The target is the bacterial ribosome-associated translation inhibitor RaiA: MMTHAITGKNIDLGPTFHQYIETELIKLKEKYHLKDIDAHVIFEKAPHHKFHMHIIFPINKTHILKAHSEHSEAYQSAHDAFTQMGRNIQRYKRRLHDHHKHHDNHKFPRKDQTLSA

The starting nanobody, numbered sequentially along its chain: EVQLLESGGGLVQPGGSLRLSCAASGRSSSSASLGWFRQAPGKGREFVATISPTGSWTYYGDSVKGRFTISRDNSKNTAYLQMNSLRAEDTAVYYCAARIVTPPGPGPPIPKYYWGQGTQVTVSS

The two are predicted to dock like this:
Amino acid sequence: MMTHAITGKNIDLGPTFHQYIETELIKLKEKYHLKDIDAHVIFEKAPHHKFHMHIIFPINKTHILKAHSEHSEAYQSAHDAFTQMGRNIQRYKRRLHDHHKHHDNHKFPRKDQTLSA
Amino acid sequence: EVQLLESGGGLVQPGGSLRLSCAASGRSSSSASLGWFRQAPGKGREFVATISPTGSWTYYGDSVKGRFTISRDNSKNTAYLQMNSLRAEDTAVYYCAARIVTPPGPGPPIPKYYWGQGTQVTVSS
């Protein structure tokens, strides 16, 4: 299930930009095998030809991941924010994995189990 | 590469209704926005409506706002255009369009369009 909100501040978002954001969210969902997306993306045109993007991404019921960016070009700002969110998701998932492998001394990699519906 | 299968055109009297369908298939078709453009004889192509890949956002041309409604069923990857209160000036060939905007890397994406063969809608008294 994909639910999300995309908000423009001081800018009207056109169809292409909306679709870019939706496509990036779909890519994150697929890459990290997330079942439900409930994200809030805020894109703002700020003074001095700056564009800010904020992504609020609840990874589960108790953890919210956030990313933000600033760039003079709108699509570069969006690209930077989604790149940061990808890194944040990856770091969160690696922390969960690292807690389980402390005593294994690298004998038993356990990465290939797929339990998808 | 996206393939589009269109249906639903025809002849109708003013004030009547028609529903167009456009089923998308092929690579990346689930990430495509779907919509319609129309072209009357001797005129340029006019934007009618589009719906985002998830269905969360819709956009309408000014000449059809309030009369046409676009929707999609993502289990079938199919868009629908409900056309109500039809007028003679709605007479045109309606082309389903799919738009993909997922190029790799930073910078403005370059939209890529895929087109159906078109279906005739004729509104005649």
């Amino acid at each position: 299930m994909m639910t999300h909100a995309i908000t423009g501040k001081n800018i009207d978002l056109g169809p292409t930009f909306h679709q870019y954001i939706e496509t990036e969210l779909i890519k994150l969902k697929e890459k990290y095998h997330l079942k439900d997306i409930d994200a809030h993306v805020i894109f703002e045109k700020a003074p001095h030809h700056k564009f800010h993007m904020h992504i609020i991404f609840p990874i589960n019921k108790t953890h919210i991941l956030k990313a933000h960016s600033e760039h003079s070009e709108a699509y570069q700002s969006a690209h930077d924010a989604f790149t940061q969110m990808g890194r944040n998701i990856q770091r969160y998932k690696r922390r969960l994995h690292d807690h389980h492998k402390h005593h294994d001394n690298h004998k038993f990699p356990r990465k290939d189990q797929t339990l998808s519906a | 590469e996206v393939q589009l299968l269109e249906s639903g055109g025809g002849l109708v009297q003013p004030g009547g209704s028609l529903r167009l369908s456009c089923a998308a298939s092929g690579r990346s078709s689930s990430s495509a926005s779907l919509g319609w453009f129309r072209q009357a004889p001797g005129k340029g192509r006019e934007f009618v409506a589009t719906i985002s890949p998830t269905g969360s956002w819709t956009y309408y041309g000014d000449s059809v706002k309030g009369r046409f409604t676009i929707s999609r069923d993502n289990s079938k990857n199919t868009a629908y255009l409900q056309m109500n209160s039809l007028r003679a000036e709605d007479t045109a060939v309606y082309y389903c369009a799919a738009r993909i905007v997922t190029p790799p890397g930073p910078g403005p994406p370059i939209p890529k369009y895929y087109w159906g063969q078109g279906t005739q809608v004729t509104v005649s008294s």

All structures and effects on binding described here are computed, not measured.

## Variant 1: Ser33 to Pro, Ser56 to Thr

The binder's Ser33, in CDR1, hydrogen-bonds to target Gln19, while Ser56, in CDR2, only grazes target His4 and Glu22. Mutating both is predicted to be severely damaging, so the starting design remains the current lead. The variant yields no reliable model of the complex. Proline lacks serine's hydroxyl and constrains the backbone, making it the likelier culprit, but this pair cannot establish that.

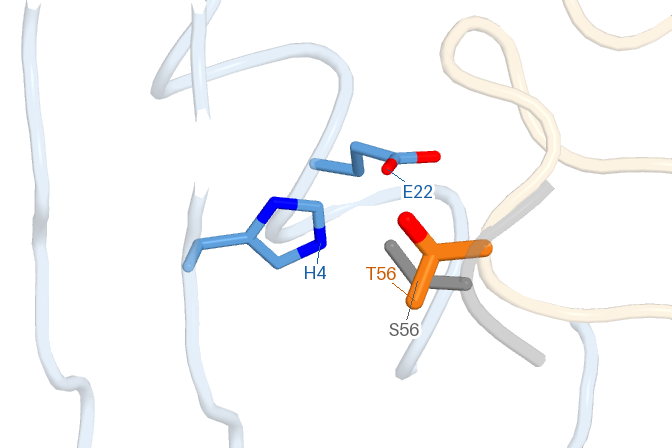
Ser56 to Thr beside target His4 and Glu22, with the old side chain in gray, the new in orange and target residues in blue. In every panel, a dashed line is a polar contact in that particular model; the description keeps to bonds found in a majority of the models.

## Variant 2: Pro53 to Ile, Arg99 to Lys

Pro53, in CDR2, rests against target Gln19. Arg99, in CDR3, hydrogen-bonds to target Thr16 and, through its backbone, to Gln19. The double mutant outperforms the starting design in silico and becomes the current lead, carrying both mutations forward.

Ile53 spreads across Gln19, Glu22 and Ile26 on the target helix and adds a backbone hydrogen bond to Glu22. Lys99 preserves arginine's bonds, while binder Ser31 loses its backbone bond to Gln19. Broader nonpolar coverage could explain the gain, though neither mutation is tested alone.

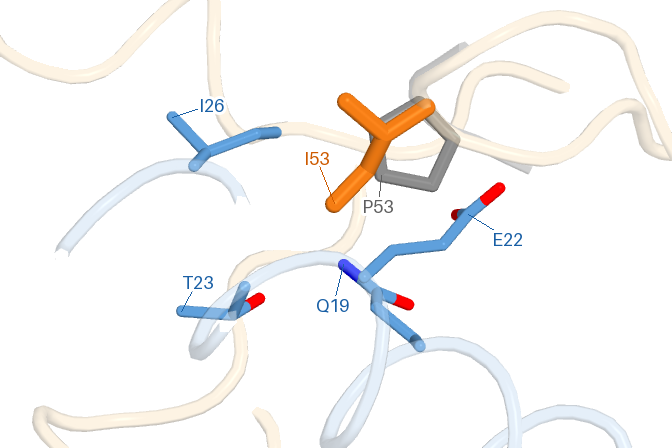
Pro53 to Ile, with target Gln19, Glu22, Thr23 and Ile26.

## Variant 3: Pro106 to Leu, Pro109 to Leu

These CDR3 prolines meet aromatic rings on the target: Pro106 lies against His79, and Pro109 against Tyr20 and Tyr75. With leucine at both positions, the variant ranks lower and is dropped. Leu109 still reaches the tyrosines, but Leu106 leaves His79 and merely brushes target Gln76. Proline both stiffens loops and stacks well against aromatics, so either property may be missed.

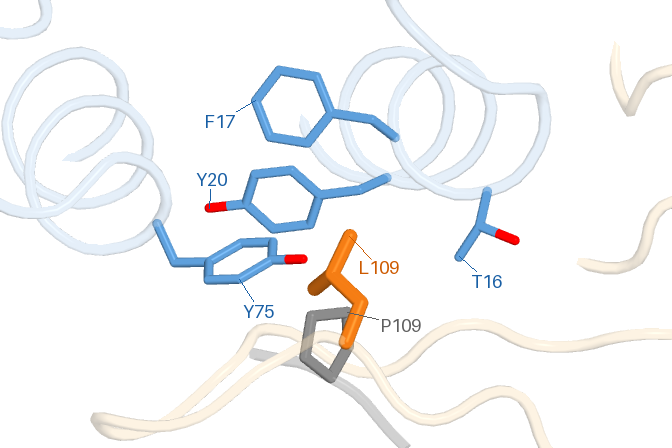
Pro109 to Leu, with target Thr16, Phe17, Tyr20 and Tyr75.

## Variant 4: Ser33 to Val

Valine alone now replaces the serine that hydrogen-bonds to target Gln19. The calculation strongly disfavors this mutation, and the current lead stands. Again, no convincing bound arrangement emerges. Valine is branched and has no polar side-chain group, suggesting that this position needs hydrogen bonding, little bulk, or both.

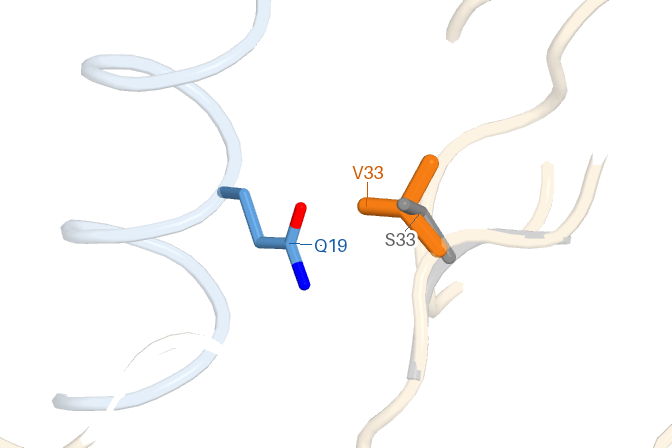
Ser33 to Val near target Gln19, with the variant overlaid on the earlier design's pose.

## Variant 5: Pro104 to Arg

Pro104, in CDR3, makes no persistent contact with RaiA. Arginine here is predicted to be highly beneficial and joins the current lead.

Arg104 has no lasting target contact either, but its neighbors gain some. Binder Val101 now meets target Tyr20 and forms a backbone hydrogen bond to Thr23, which binder Pro103 also touches. Removing a proline may let the loop settle closer to the helix, although the contacts give no direct explanation for arginine's effect.

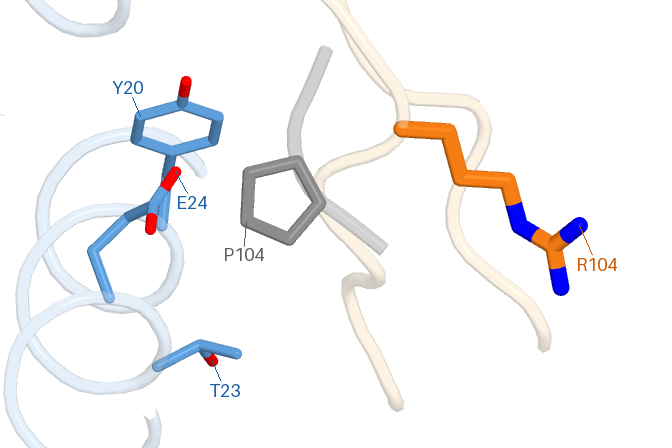
Pro104 to Arg, with target Tyr20, Thr23 and Glu24.

## Variant 6: Val101 to Gly

Val101, in CDR3, sits against target Gln19 and Tyr20, with its backbone bonded to Thr23. The glycine variant underperforms by a wide margin in silico and is discarded. Gly101 only skims Gln19 and Thr23. Binder Thr54 gains contact with target Glu22, but Pro106 loses a backbone-to-backbone hydrogen bond with target Gln76. Deleting the side chain probably both empties a nonpolar contact and loosens the loop.

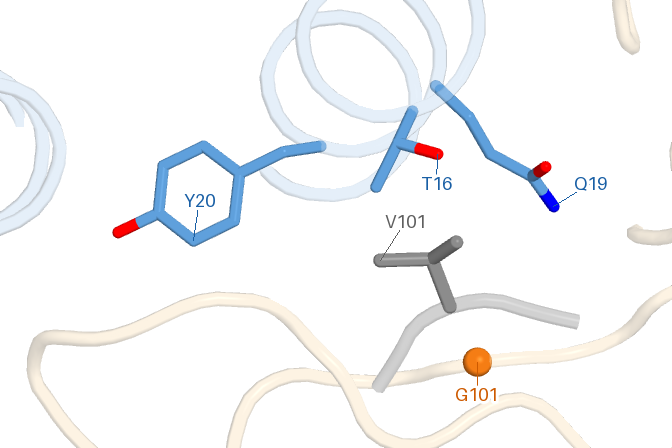
Val101 to Gly, with target Thr16, Gln19 and Tyr20.

## Variant 7: Pro103 to Phe

Pro103, in CDR3, nestles among target Tyr20, Thr23, Glu24 and Lys27. Phenylalanine is predicted to be strongly deleterious, leaving the current lead unchanged. Despite its size, it retains only Tyr20. The backbone bonds from binder Thr54, Val101 and Pro106 to target Glu22, Thr23 and Gln76, respectively, also disappear, though Thr54 gains packing against Glu22. A large ring seems unable to occupy the spot that compact proline fills.

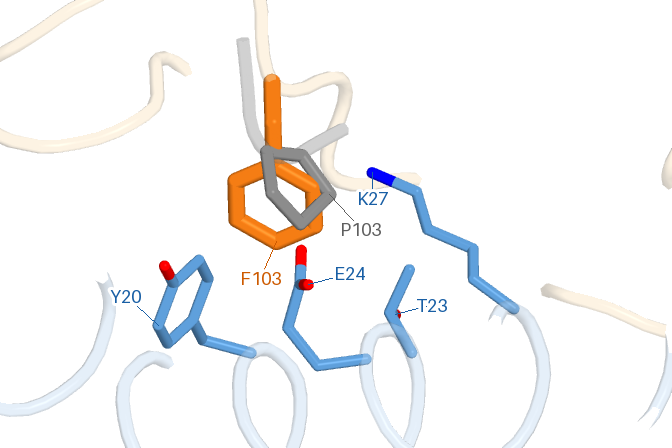
Pro103 to Phe, with target Tyr20, Thr23, Glu24 and Lys27.

## Variant 8: Ser29 to Ala

Ser29 belongs to CDR1 and has no regular partner on the target. Alanine is predicted to be neutral and is not adopted. It too stays clear of RaiA, so the missing hydroxyl apparently had no role at the interface.

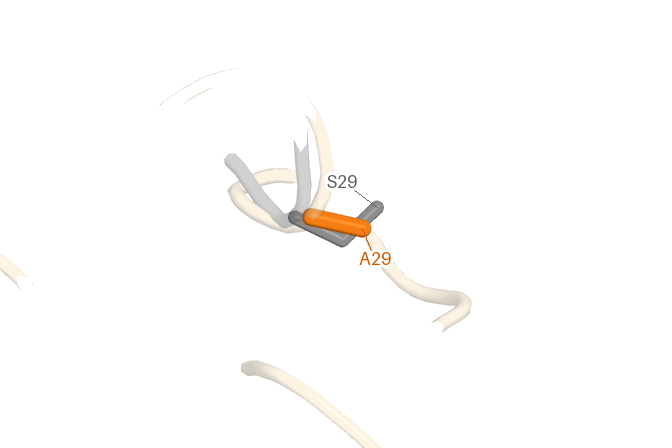
Ser29 to Ala, with no target residue near enough to draw.

## Variant 9: Lys99 to Asn

Lys99 hydrogen-bonds to target Thr16 and uses its backbone to engage Gln19. With asparagine, the variant ranks far lower, so lysine stays. Asn99 keeps the backbone bond, but its side chain bonds to Gln19 instead of Thr16. Binder Val101 loses its hold on target Tyr20 and Thr23, and Thr54 trades its backbone bond to Glu22 for packing. Arginine and lysine both reach Thr16, suggesting that length, and perhaps positive charge, matters here.

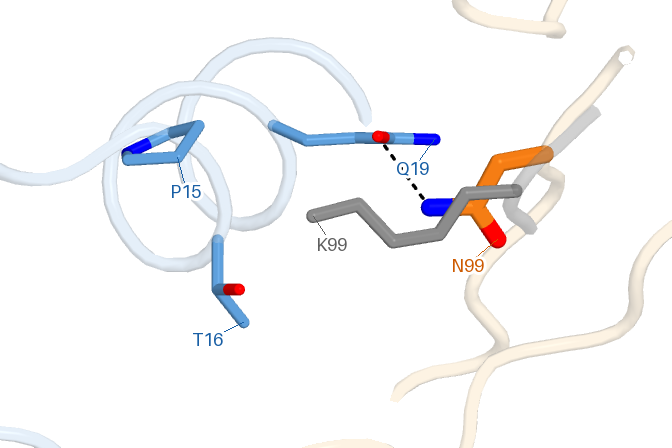
Lys99 to Asn, with target Pro15, Thr16 and Gln19.

## Variant 10: Ile110 to Leu

Ile110, in CDR3, does not consistently touch the target. Leucine is predicted to be tolerated, without any advantage, and the current lead keeps isoleucine. Leu110 also stays off the interface, while binder Trp57 picks up target Ala5. Exchanging similar hydrophobic residues away from the target probably disturbs little.

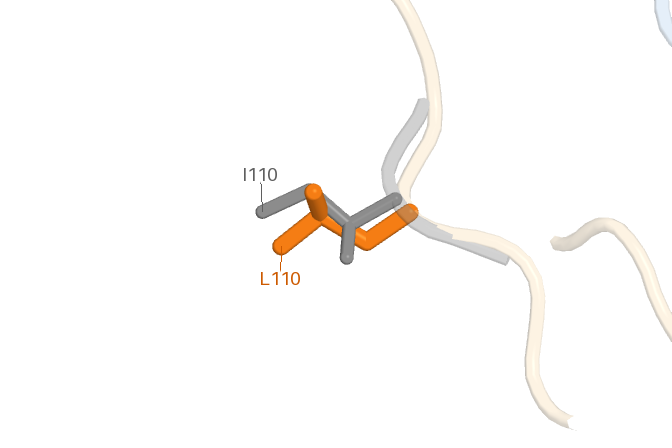
Ile110 to Leu, with no target residue within drawing range.

## Variant 11: Ser33 to Asn

This mutation puts another polar residue in place of the serine bonded to target Gln19. The calculation disfavors it, and Ser33 is retained. Asn33 does hydrogen-bond to Gln19 and also presses against it, but binder Thr54 and Val101 lose their backbone bonds to target Glu22 and Thr23. Taken with valine, this suggests that the position needs small size as well as polarity: a larger group may nudge the other loops out of place.

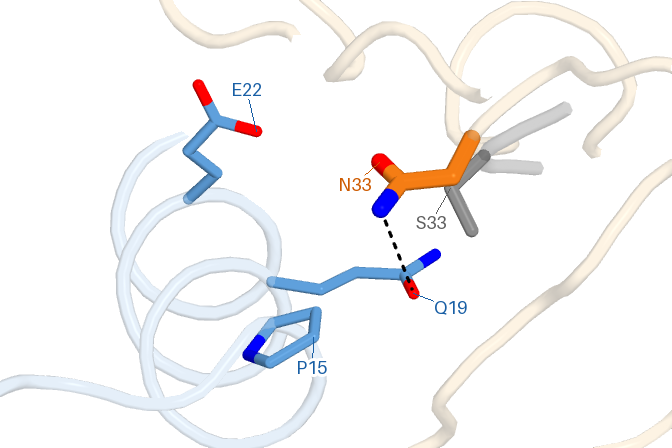
Ser33 to Asn, with target Pro15, Gln19 and Glu22.

## Variant 12: Ser33 to Asp, Ser52 to Leu

Ser33 hydrogen-bonds to target Gln19, and Ser52, in CDR2, to target Glu22. Replacing both is predicted to be very damaging, and neither mutation is kept. The complex cannot be modelled with confidence. Aspartate might bring negative charge near Glu22, and leucine has no hydroxyl to offer that carboxylate, but their effects cannot be separated.

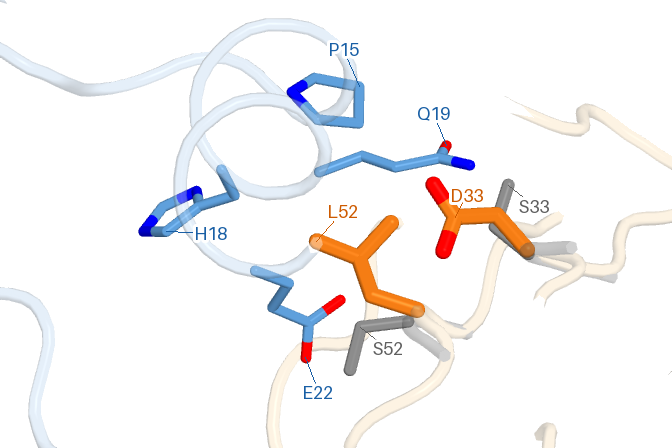
Ser52 to Leu and Ser33 to Asp, overlaid on the earlier design's pose, with target Pro15, His18, Gln19 and Glu22.

## Variant 13: Pro111 to Thr

Pro111, in CDR3, makes only glancing contact with target Thr16. Threonine is favored by the calculation, and this variant becomes the current lead. Thr111 touches Thr16 just as lightly. Elsewhere, binder Trp57 gains target His4 and Glu22, while Val101 gives up its backbone bond to Thr23. Extra backbone freedom may adjust how the nanobody sits, but the local contacts do not account for the improvement.

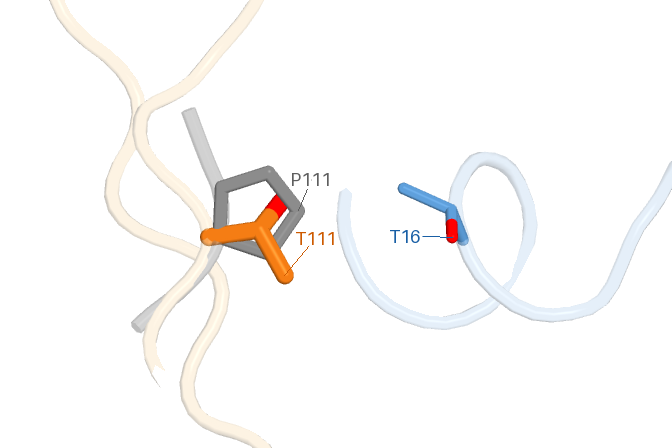
Pro111 to Thr beside target Thr16.

## Variant 14: Trp57 to Thr, Gly105 to Trp

Trp57, in CDR2, bridges His4 and Ile6 on a target strand and His18 and Glu22 on the helix. Gly105, in CDR3, makes a backbone hydrogen bond to target His79. The double mutant underperforms heavily in silico and is set aside.

Thr57 keeps only a faint contact with His18, and binder Tyr59 loses its hydrogen bond to that histidine. Trp105 lies against target Gln76 and His79, but the glycine's bond is gone, as are Pro106's contacts with both residues. Uncovering the strand and crowding the CDR3 loop could each contribute.

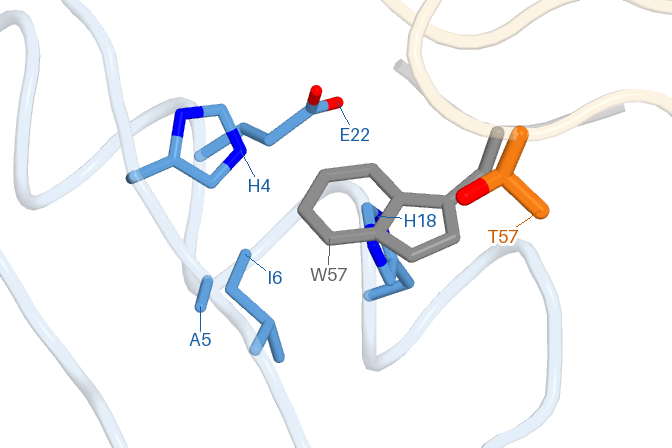
Trp57 to Thr, with target His4, Ala5, Ile6, His18 and Glu22.

## Variant 15: Ser56 to Thr

Ser56, which now grazes only target His4, is mutated on its own. The variant ranks about level with the current lead and is not carried forward. Thr56 brushes His4 and Glu22, and binder Trp57 loses its contacts with both, so those contacts alone are unlikely to explain variant 13. Although the background has changed, this result also points to Pro33 as the problem in variant 1.

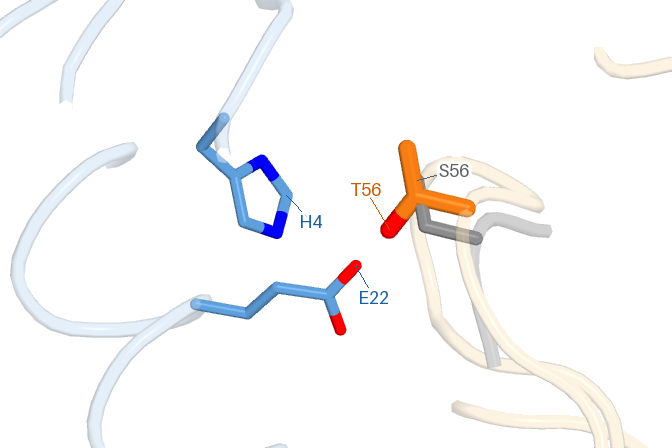
Ser56 to Thr, with target His4 and Glu22.

## Variant 16: Ile100 to Tyr

Ile100, in CDR3, has only marginal contact with target Gln19. Tyrosine makes no appreciable difference in silico, so isoleucine remains. Tyr100 touches Gln19 no more firmly, suggesting that the side chain points mostly away from RaiA.

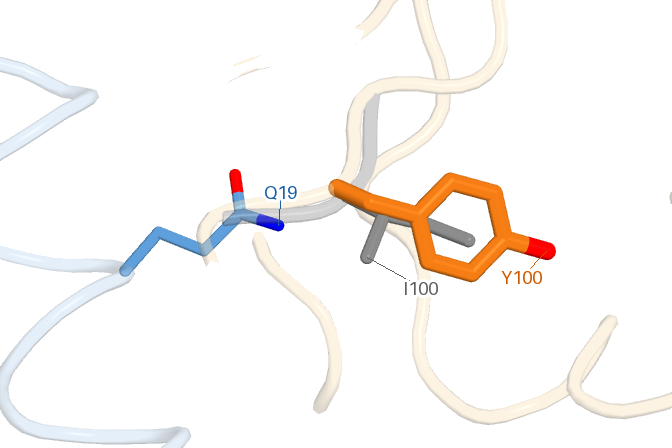
Ile100 to Tyr near target Gln19.

## Variant 17: Val101 to Leu

In the current lead, Val101 rests against target Gln19 and Tyr20. Lengthening it to leucine is predicted to be deleterious, and valine is kept. Leu101 holds those contacts and adds target Thr16, while binder Lys99 gains packing against Gln19. However, Trp57 loses target His4, Ile6 and Glu22. The extra bulk may tilt CDR2 away from the strand. With glycine also disfavored, the space appears sized for valine.

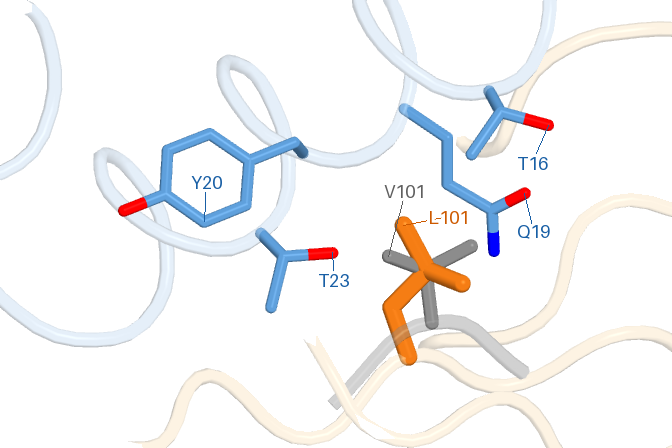
Val101 to Leu, with target Thr16, Gln19, Tyr20 and Thr23.

## The resulting design

The best design overall is variant 13, which combines Pro53 to Ile, Arg99 to Lys, Pro104 to Arg and Pro111 to Thr. It ranks far higher than the starting nanobody, and its interface is predicted with confidence.

Its sequence is: EVQLLESGGGLVQPGGSLRLSCAASGRSSSSASLGWFRQAPGKGREFVATISITGSWTYYGDSVKGRFTISRDNSKNTAYLQMNSLRAEDTAVYYCAAKIVTPRGPGPPITKYYWGQGTQVTVSS

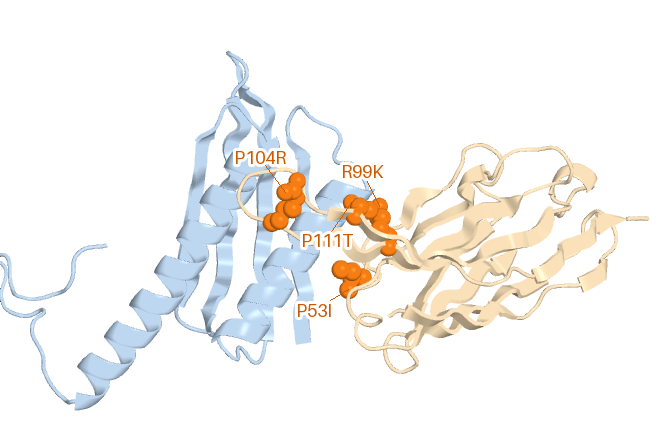
The whole final complex, with the target in pale blue, the binder in pale orange and side chains that differ from the start as orange spheres.

## What RaiA wants from a binder

The predictions favor a close fit along the target helix from Pro15 to Lys27, centered on Gln19 and Glu22. They favor a small polar serine at binder position 33 for Gln19, and a long, basic side chain at 99 for Thr16. Binder Ser52 and Thr54 supply hydroxyls to Glu22, though neither is tested alone. Nonpolar packing comes from Ile53 near target Ile26, and from compact Val101 and Pro103 around target Tyr20.

On one flank, the modelled interface uses the binder's large aromatics, with Trp57 reaching the target strand and Tyr59 covering Pro15 and His18. On the other, binder Gly105, Pro106, Pro108 and Pro109 fit against target Tyr75, Gln76 and His79. Evidence for individual residues on both flanks is limited to contacts and paired mutations.

The calculations argue against enlarging Ser33, shortening Lys99, resizing Val101 or putting a bulky ring at 103. The substitutions tried at binder positions 29, 56, 100 and 110 matter little. Prolines that lie against the target appear worth keeping in CDR3, whereas replacing the peripheral ones, with arginine at 104 and threonine at 111, is predicted to help.